User: This site poses a mixed problem: a greasy helical surface with arginines and lysines set around it, so a binder must bury oily side chains while answering positive charge. The target is a ferritin-like domain-containing protein from Myxococcota, and the binder is a 73-residue minibinder.
Target sequence: MLVGVIDRLKLSWHRDLASHPVTHAWVLNLYRAGEQHPEKVGDYFPHQHAPWPELSADLARHASDERRHTKLYAKAIERIGGTVEELEGWDVFNRVIRDHTPVPFSIHEGDAPDVKRRKLGHFLAHAHCLERRVLRSVEYHAEACAQLGRTREAKLVEGVHADEARHVSYSREAVFELLGRREALEAFEIHGRAEAAADKAFSAYQVRIFMERHARHVPLPRRVVYSACAAIMEARA
Starting binder: MISPDSRFDRFYRLKLLSDPDYDDDDVEDFFLEVLDDPDGPGFSSRERALITRLILRLFRRSDDDDFDFFFFI
What does the starting interface look like?

Reply: Everything here, poses and rankings alike, comes from computation; nothing has been measured. In the model, binder Leu32, Leu35, Phe43, Ile51, Ile55 and Phe59 cover nonpolar parts of the target, including Val224 and Ile232. Binder Asp36 forms a salt bridge with target Arg8, and the tail, residues 69 to 73, lies along the target too.

User: Take glutamate in place of Asp39, asparagine in place of Arg60 and aspartate in place of Phe69. How does this variant do?

Reply: It comes out ahead in the prediction, so all three edits enter the template. Phe69 offered only a backbone hydrogen bond to target Lys10; Asp69 forms salt bridges with Lys10 and Arg136. Asn60 hydrogen-bonds to target Arg236, which Arg60 only grazed. Residue 39 has no steady contact either way. An acid plausibly suits this basic patch better than an aromatic ring, though the edits were not separated.

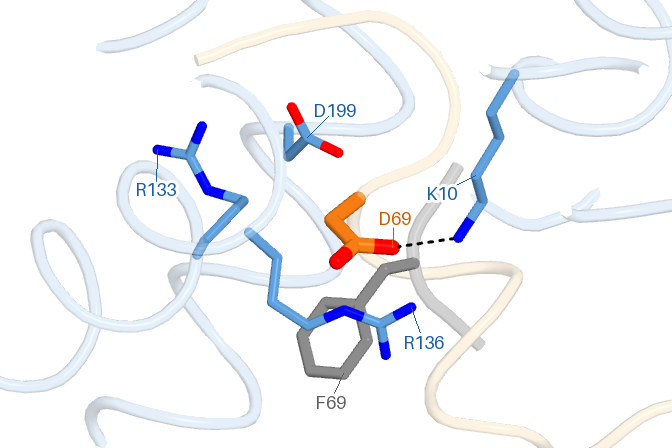
Aspartate in place of Phe69, near target Lys10, Arg133, Arg136 and Asp199; old side chain gray, new one orange, target residues blue. Only one of the repeated predictions is pictured each time, with dashes for its possible hydrogen bonds; the discussion ignores those that don't recur across predictions.

User: Next, glutamine in place of Glu28, alanine in place of Asp36 and serine in place of Pro41.

Reply: Predicted binding is weaker, and the template stays as it was. Gln28 still rests against target Val5, and residue 41 keeps its light touch on Leu220 and Pro221. The clear change is at 36, where the salt bridge with target Arg8 gives way to slight contact with Arg222. Losing that charge pairing may explain the drop.

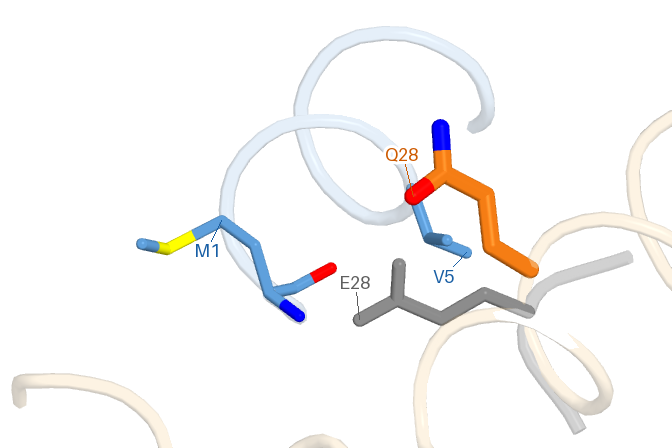
Glutamine in place of Glu28, beside target Met1 and Val5.

User: What about aspartate in place of Gly40, with leucine in place of both Phe72 and Ile73?

Reply: This variant is inferior by the score and is set aside. Yet Asp40 sits more firmly on target Pro221, and Leu72 keeps the backbone hydrogen bond to Ser137 while adding contact with Arg133. Leu73 trades Leu30 and Tyr31 for Trp13, Trp26, Phe202 and Gln206. The contacts don't explain the result.

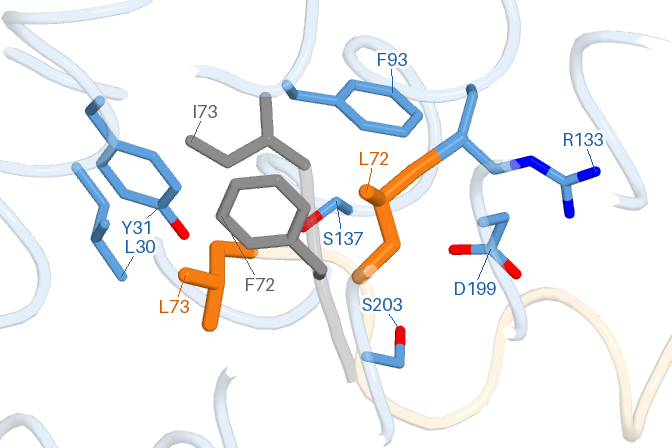
Leucine in place of Phe72 and Ile73, near target Leu30, Tyr31, Phe93, Arg133, Ser137, Asp199 and Ser203.

User: Now aspartate in place of Pro38, isoleucine in place of Phe59 and leucine in place of Asp63.

Reply: Predicted affinity increases, and the template takes on all three edits. Pro38 only brushed target Pro219 and Arg222; Asp38 forms a salt bridge with Arg222, a natural match of charge that may help. Ile59 keeps Ile232 but gives up Ile6 and Cys229. Residue 63 has no steady contact before or after. Elsewhere, Asp69 gains a salt bridge with Arg133.

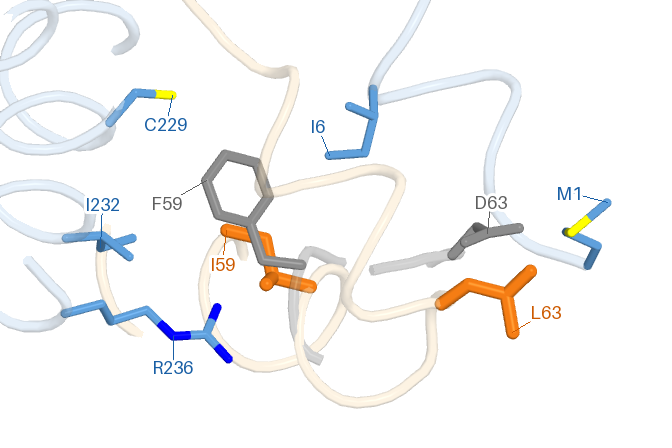
Isoleucine in place of Phe59 and leucine in place of Asp63, near target Met1, Ile6, Cys229, Ile232 and Arg236.

User: Suppose serine goes in place of Asp37, again with aspartate in place of Gly40.

Reply: The variant falls far behind in the prediction, so neither edit is kept. Asp37 lay against target Pro221; Ser37 instead makes a backbone hydrogen bond to Arg222. Asp40 now leans on Leu220, and binder Pro41, Ile51 and Thr52 gain contacts. Nothing in that list accounts for so large a loss.

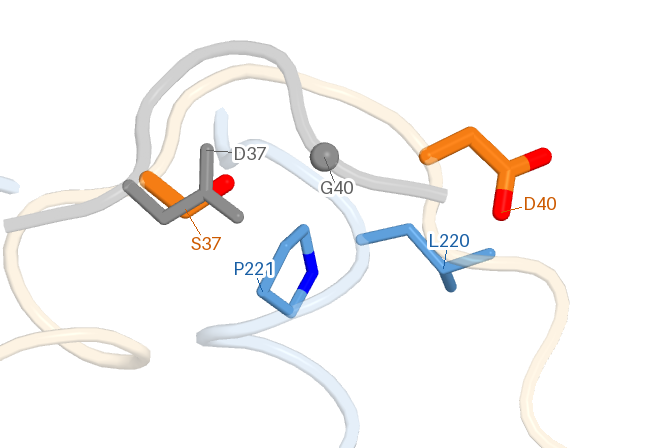
Serine in place of Asp37 and aspartate in place of Gly40, beside target Leu220 and Pro221.

User: And alanine in place of Glu28, aspartate in place of Gly40 and glutamine in place of Arg48?

Reply: Predicted affinity is much lower, and the template is unchanged. Ala28 has only a faint hold on target Met1 and Val5, where Glu28 sat firmly on Val5. Residues 40 and 48 keep much the same contacts, the latter with Val224. Asp69, though unedited, loses its salt bridge with Arg136, which may contribute.

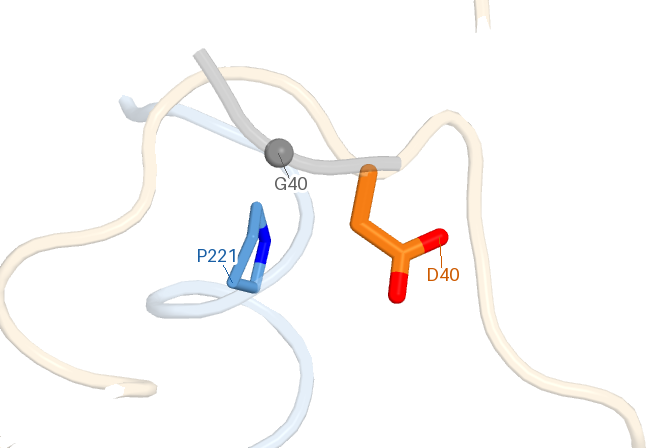
Aspartate in place of Gly40, beside target Pro221.

User: Try threonine in place of Leu35, valine in place of Gly40 and tyrosine in place of Asp69.

Reply: By the score this is far inferior, and it is dropped. The model finds no trustworthy placement, so there are no new contacts to read. In the template, Leu35 covers target Arg8, Leu9 and Arg222, while Asp69 pairs with Arg133 and Arg136. Tyrosine brings no negative charge to those arginines, one possible factor among three edits.

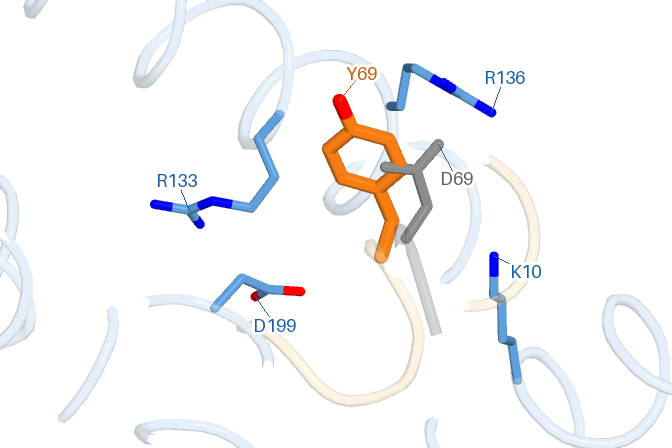
Tyrosine in place of Asp69, near target Lys10, Arg133, Arg136 and Asp199.

User: Consider methionine in place of Phe31, alanine in place of Arg48 and leucine in place of Ile55.

Reply: Predicted binding is stronger, and these edits join the template. Met31 still rests on target Val225, and Ala48 on Val224. Leu55 swaps firm contact with Cys229 and Ile232 for lighter contact spread over Leu9, Val225, Ala228, Cys229 and Ile232. The contacts change too little to say why the ranking improves.

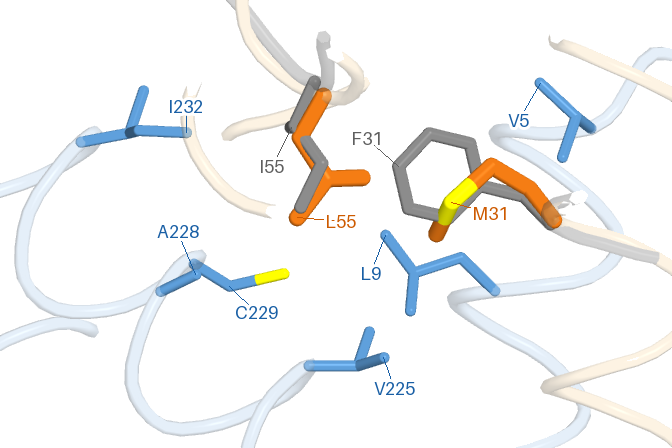
Methionine in place of Phe31 and leucine in place of Ile55, near target Val5, Leu9, Val225, Ala228, Cys229 and Ile232.

User: How about isoleucine in place of Leu35 and of Phe43, plus glycine in place of Ile59?

Reply: It comes out far behind, again without a dependable pose, and the template stands. Before the edits, Leu35 covers target Arg8 and Leu9, Phe43 covers Pro221 and Val224, and Ile59 meets Ile232. Glycine has no side chain to fill that last spot, which may matter, but the three edits cannot be told apart.

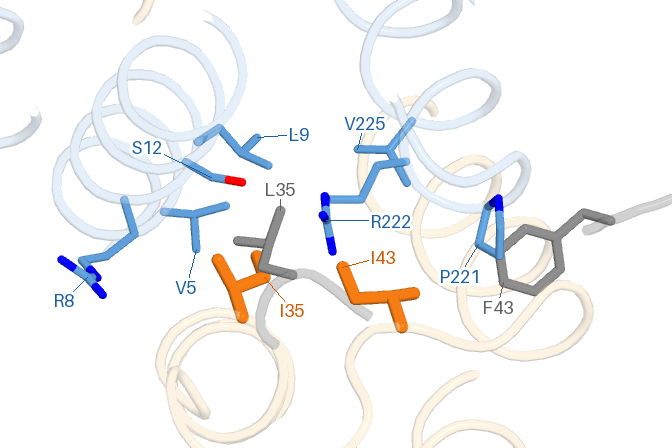
Isoleucine in place of Leu35 and Phe43, near target Val5, Arg8, Leu9, Ser12, Pro221, Arg222 and Val225.

User: Then leucine in place of Asp36, phenylalanine in place of Ile51 and glutamine in place of Asp66.

Reply: Predicted affinity decreases sharply, so the template carries on without them. Leu36 cannot keep the salt bridge with target Arg8. Phe51 moves from Val224 to Val225, and residue 66 loses its backbone hydrogen bond to Lys10. Met31 and Ala48 lose their contacts as well. The missing charge at 36 is a likely contributor, not a proven one.

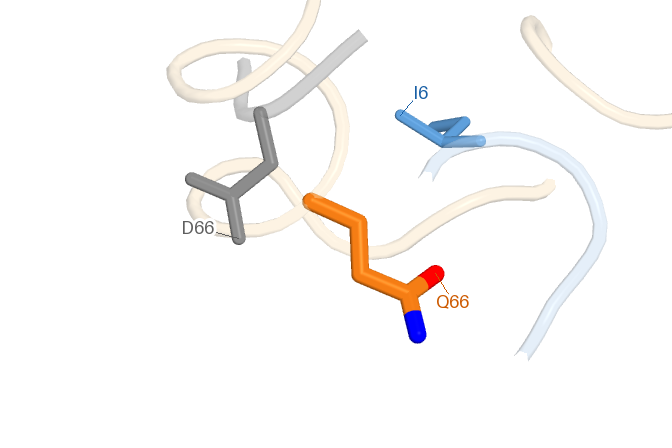
Glutamine in place of Asp66, beside target Ile6.

User: In the tail, what of glutamate in place of Asp69, isoleucine in place of Phe70 and leucine in place of Ile73?

Reply: Predicted affinity is about level with the template, which is kept. Glu69 pairs with target Arg136 rather than Arg133, so the acid still finds a basic partner. Ile70 loses Phe70's contacts with Lys10, Cys229 and Met233, while Leu73 exchanges Leu30 and Tyr31 for a backbone hydrogen bond to Ser137. Gains and losses may simply offset.

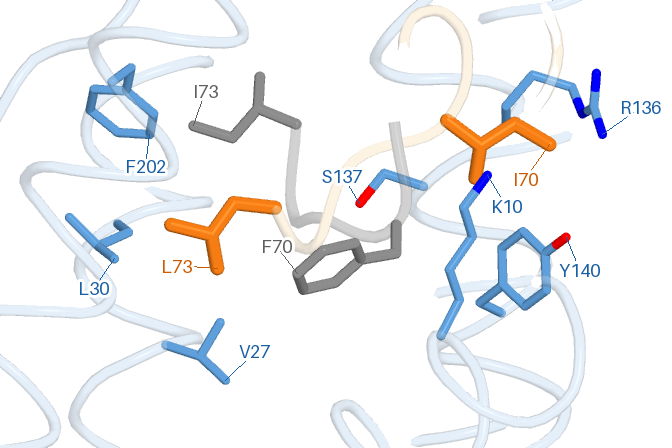
Isoleucine in place of Phe70 and leucine in place of Ile73, near target Lys10, Val27, Leu30, Arg136, Ser137, Tyr140 and Phe202.

User: Next come glycine in place of Phe71 and leucine in place of Phe72.

Reply: This one is superior by the score, and both edits go into the template. Phe71 lay against target Ser203; Gly71 makes a backbone hydrogen bond to Tyr31. Leu72 gives up the backbone hydrogen bond to Ser137 but reaches Trp13, Trp26 and Leu30, a nonpolar setting that suits it. Which edit matters more is unresolved.

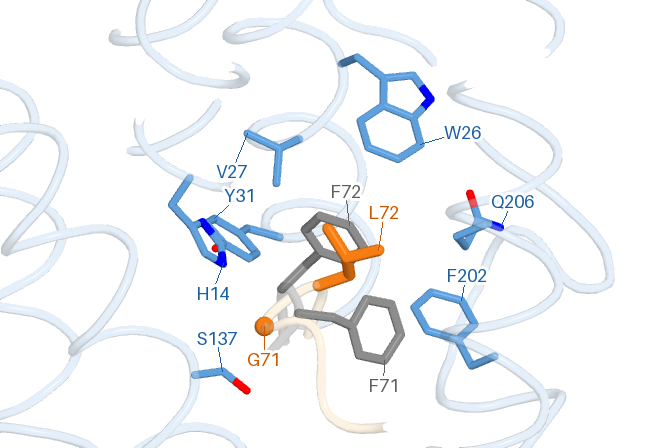
Glycine in place of Phe71 and leucine in place of Phe72, near target His14, Trp26, Val27, Tyr31, Ser137, Phe202 and Gln206.

User: Serine in place of Asp37, serine in place of Thr52 and leucine in place of Ile73?

Reply: The prediction puts it behind, and the template holds. Ser37 stays on target Pro221 and adds a backbone hydrogen bond to Arg222. Ser52, lacking threonine's methyl group, only skims Ala228 and Ile232. Leu73 keeps Phe202 but loses Phe93 and Arg133. Thinner nonpolar contact is a reasonable suspect.

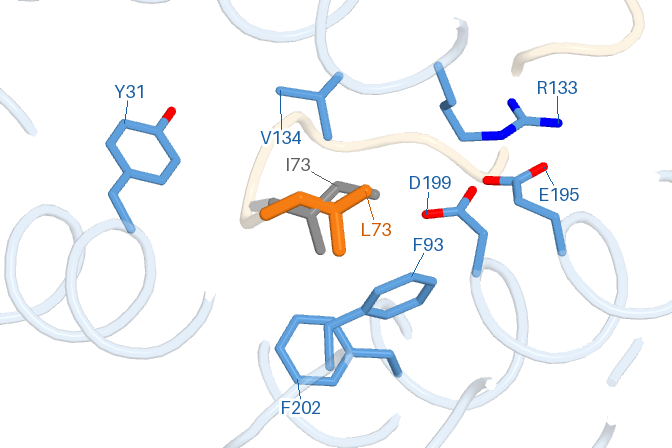
Leucine in place of Ile73, near target Tyr31, Phe93, Arg133, Val134, Glu195, Asp199 and Phe202.

User: What happens with proline in place of Leu35 and tryptophan in place of both Ile51 and Phe67?

Reply: Predicted binding is far weaker, with no reliable pose, and nothing carries over. Leu35 sits in a helix, and proline tends to disrupt helices, so that edit may do harm by itself. Ile51 had met target Val224, and Phe67 had covered Ile6, Cys229, Ile232 and Met233; the larger tryptophans may not fit there.

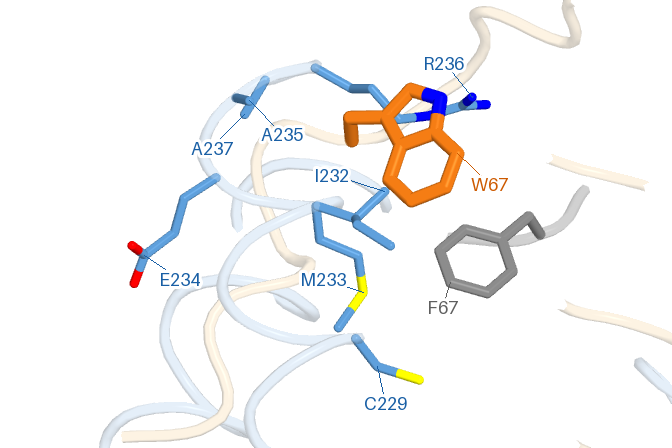
Tryptophan in place of Phe67, near target Cys229, Ile232, Met233, Glu234, Ala235, Arg236 and Ala237.

User: Last, threonine in place of Asp38, proline in place of Ile59 and leucine in place of Phe70.

Reply: Predicted affinity is lower, and the template remains. Thr38 touches target Pro219 but cannot form the salt bridge with Arg222. Pro59 loses Ile232. Leu70 keeps Cys229 and Met233 but loses Leu9, Trp13 and Val207, along with backbone hydrogen bonds to Trp13 and His14. The lost charge pairing and reduced packing both fit the drop.

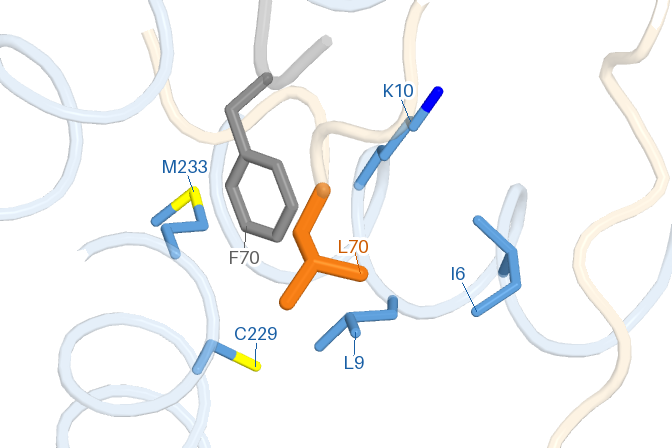
Leucine in place of Phe70, near target Ile6, Leu9, Lys10, Cys229 and Met233.

User: Which design is best overall?

Reply: The template that gained Gly71 and Leu72, which also carries the edits kept earlier. It ranks far ahead of the starting design, and its modelled interface is confident.
Best design: MISPDSRFDRFYRLKLLSDPDYDDDDVEDFMLEVLDDDEGPGFSSREAALITRLLLRLINRSLDDDFDDFGLI

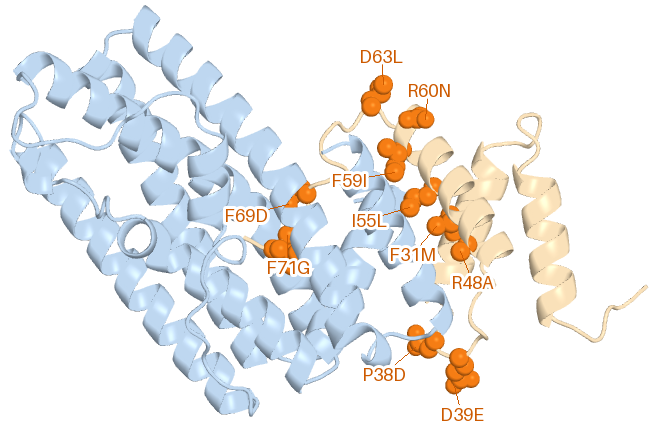
The whole final complex, target pale blue and binder pale orange, with side chains that differ from the start as orange spheres.

User: So what does this target want from a binder?

Reply: The predictions favor acids facing the target's basic residues: Asp36 toward Arg8, Asp38 toward Arg222, and an acid at 69 toward Lys10, Arg133 and Arg136. Glutamate at 69 ranks about level, in company with other edits; uncharged replacements at these three positions appear only in variants that fall behind.

Between those charges, the site favors nonpolar side chains. Leu35 looks least replaceable: threonine, isoleucine and proline each appear in a variant that drops far behind, though never alone. Phe43, Ile51, Leu55, Ile59 and Phe67 cover the greasy helix around Val224 to Met233. In the tail, Phe70 reaches a broad pocket and Leu72 suits the tryptophans, while Gly71 needs no bulk.

What to avoid, with the caution that edits came in groups: side chains at Gly40, neutral residues at 36 or 38, and glycine or proline at 59. Serine at 37 and leucine at 73 have yet to appear in a variant that beats its template. Contact counts alone are a poor guide, since some variants gain contacts and still rank lower.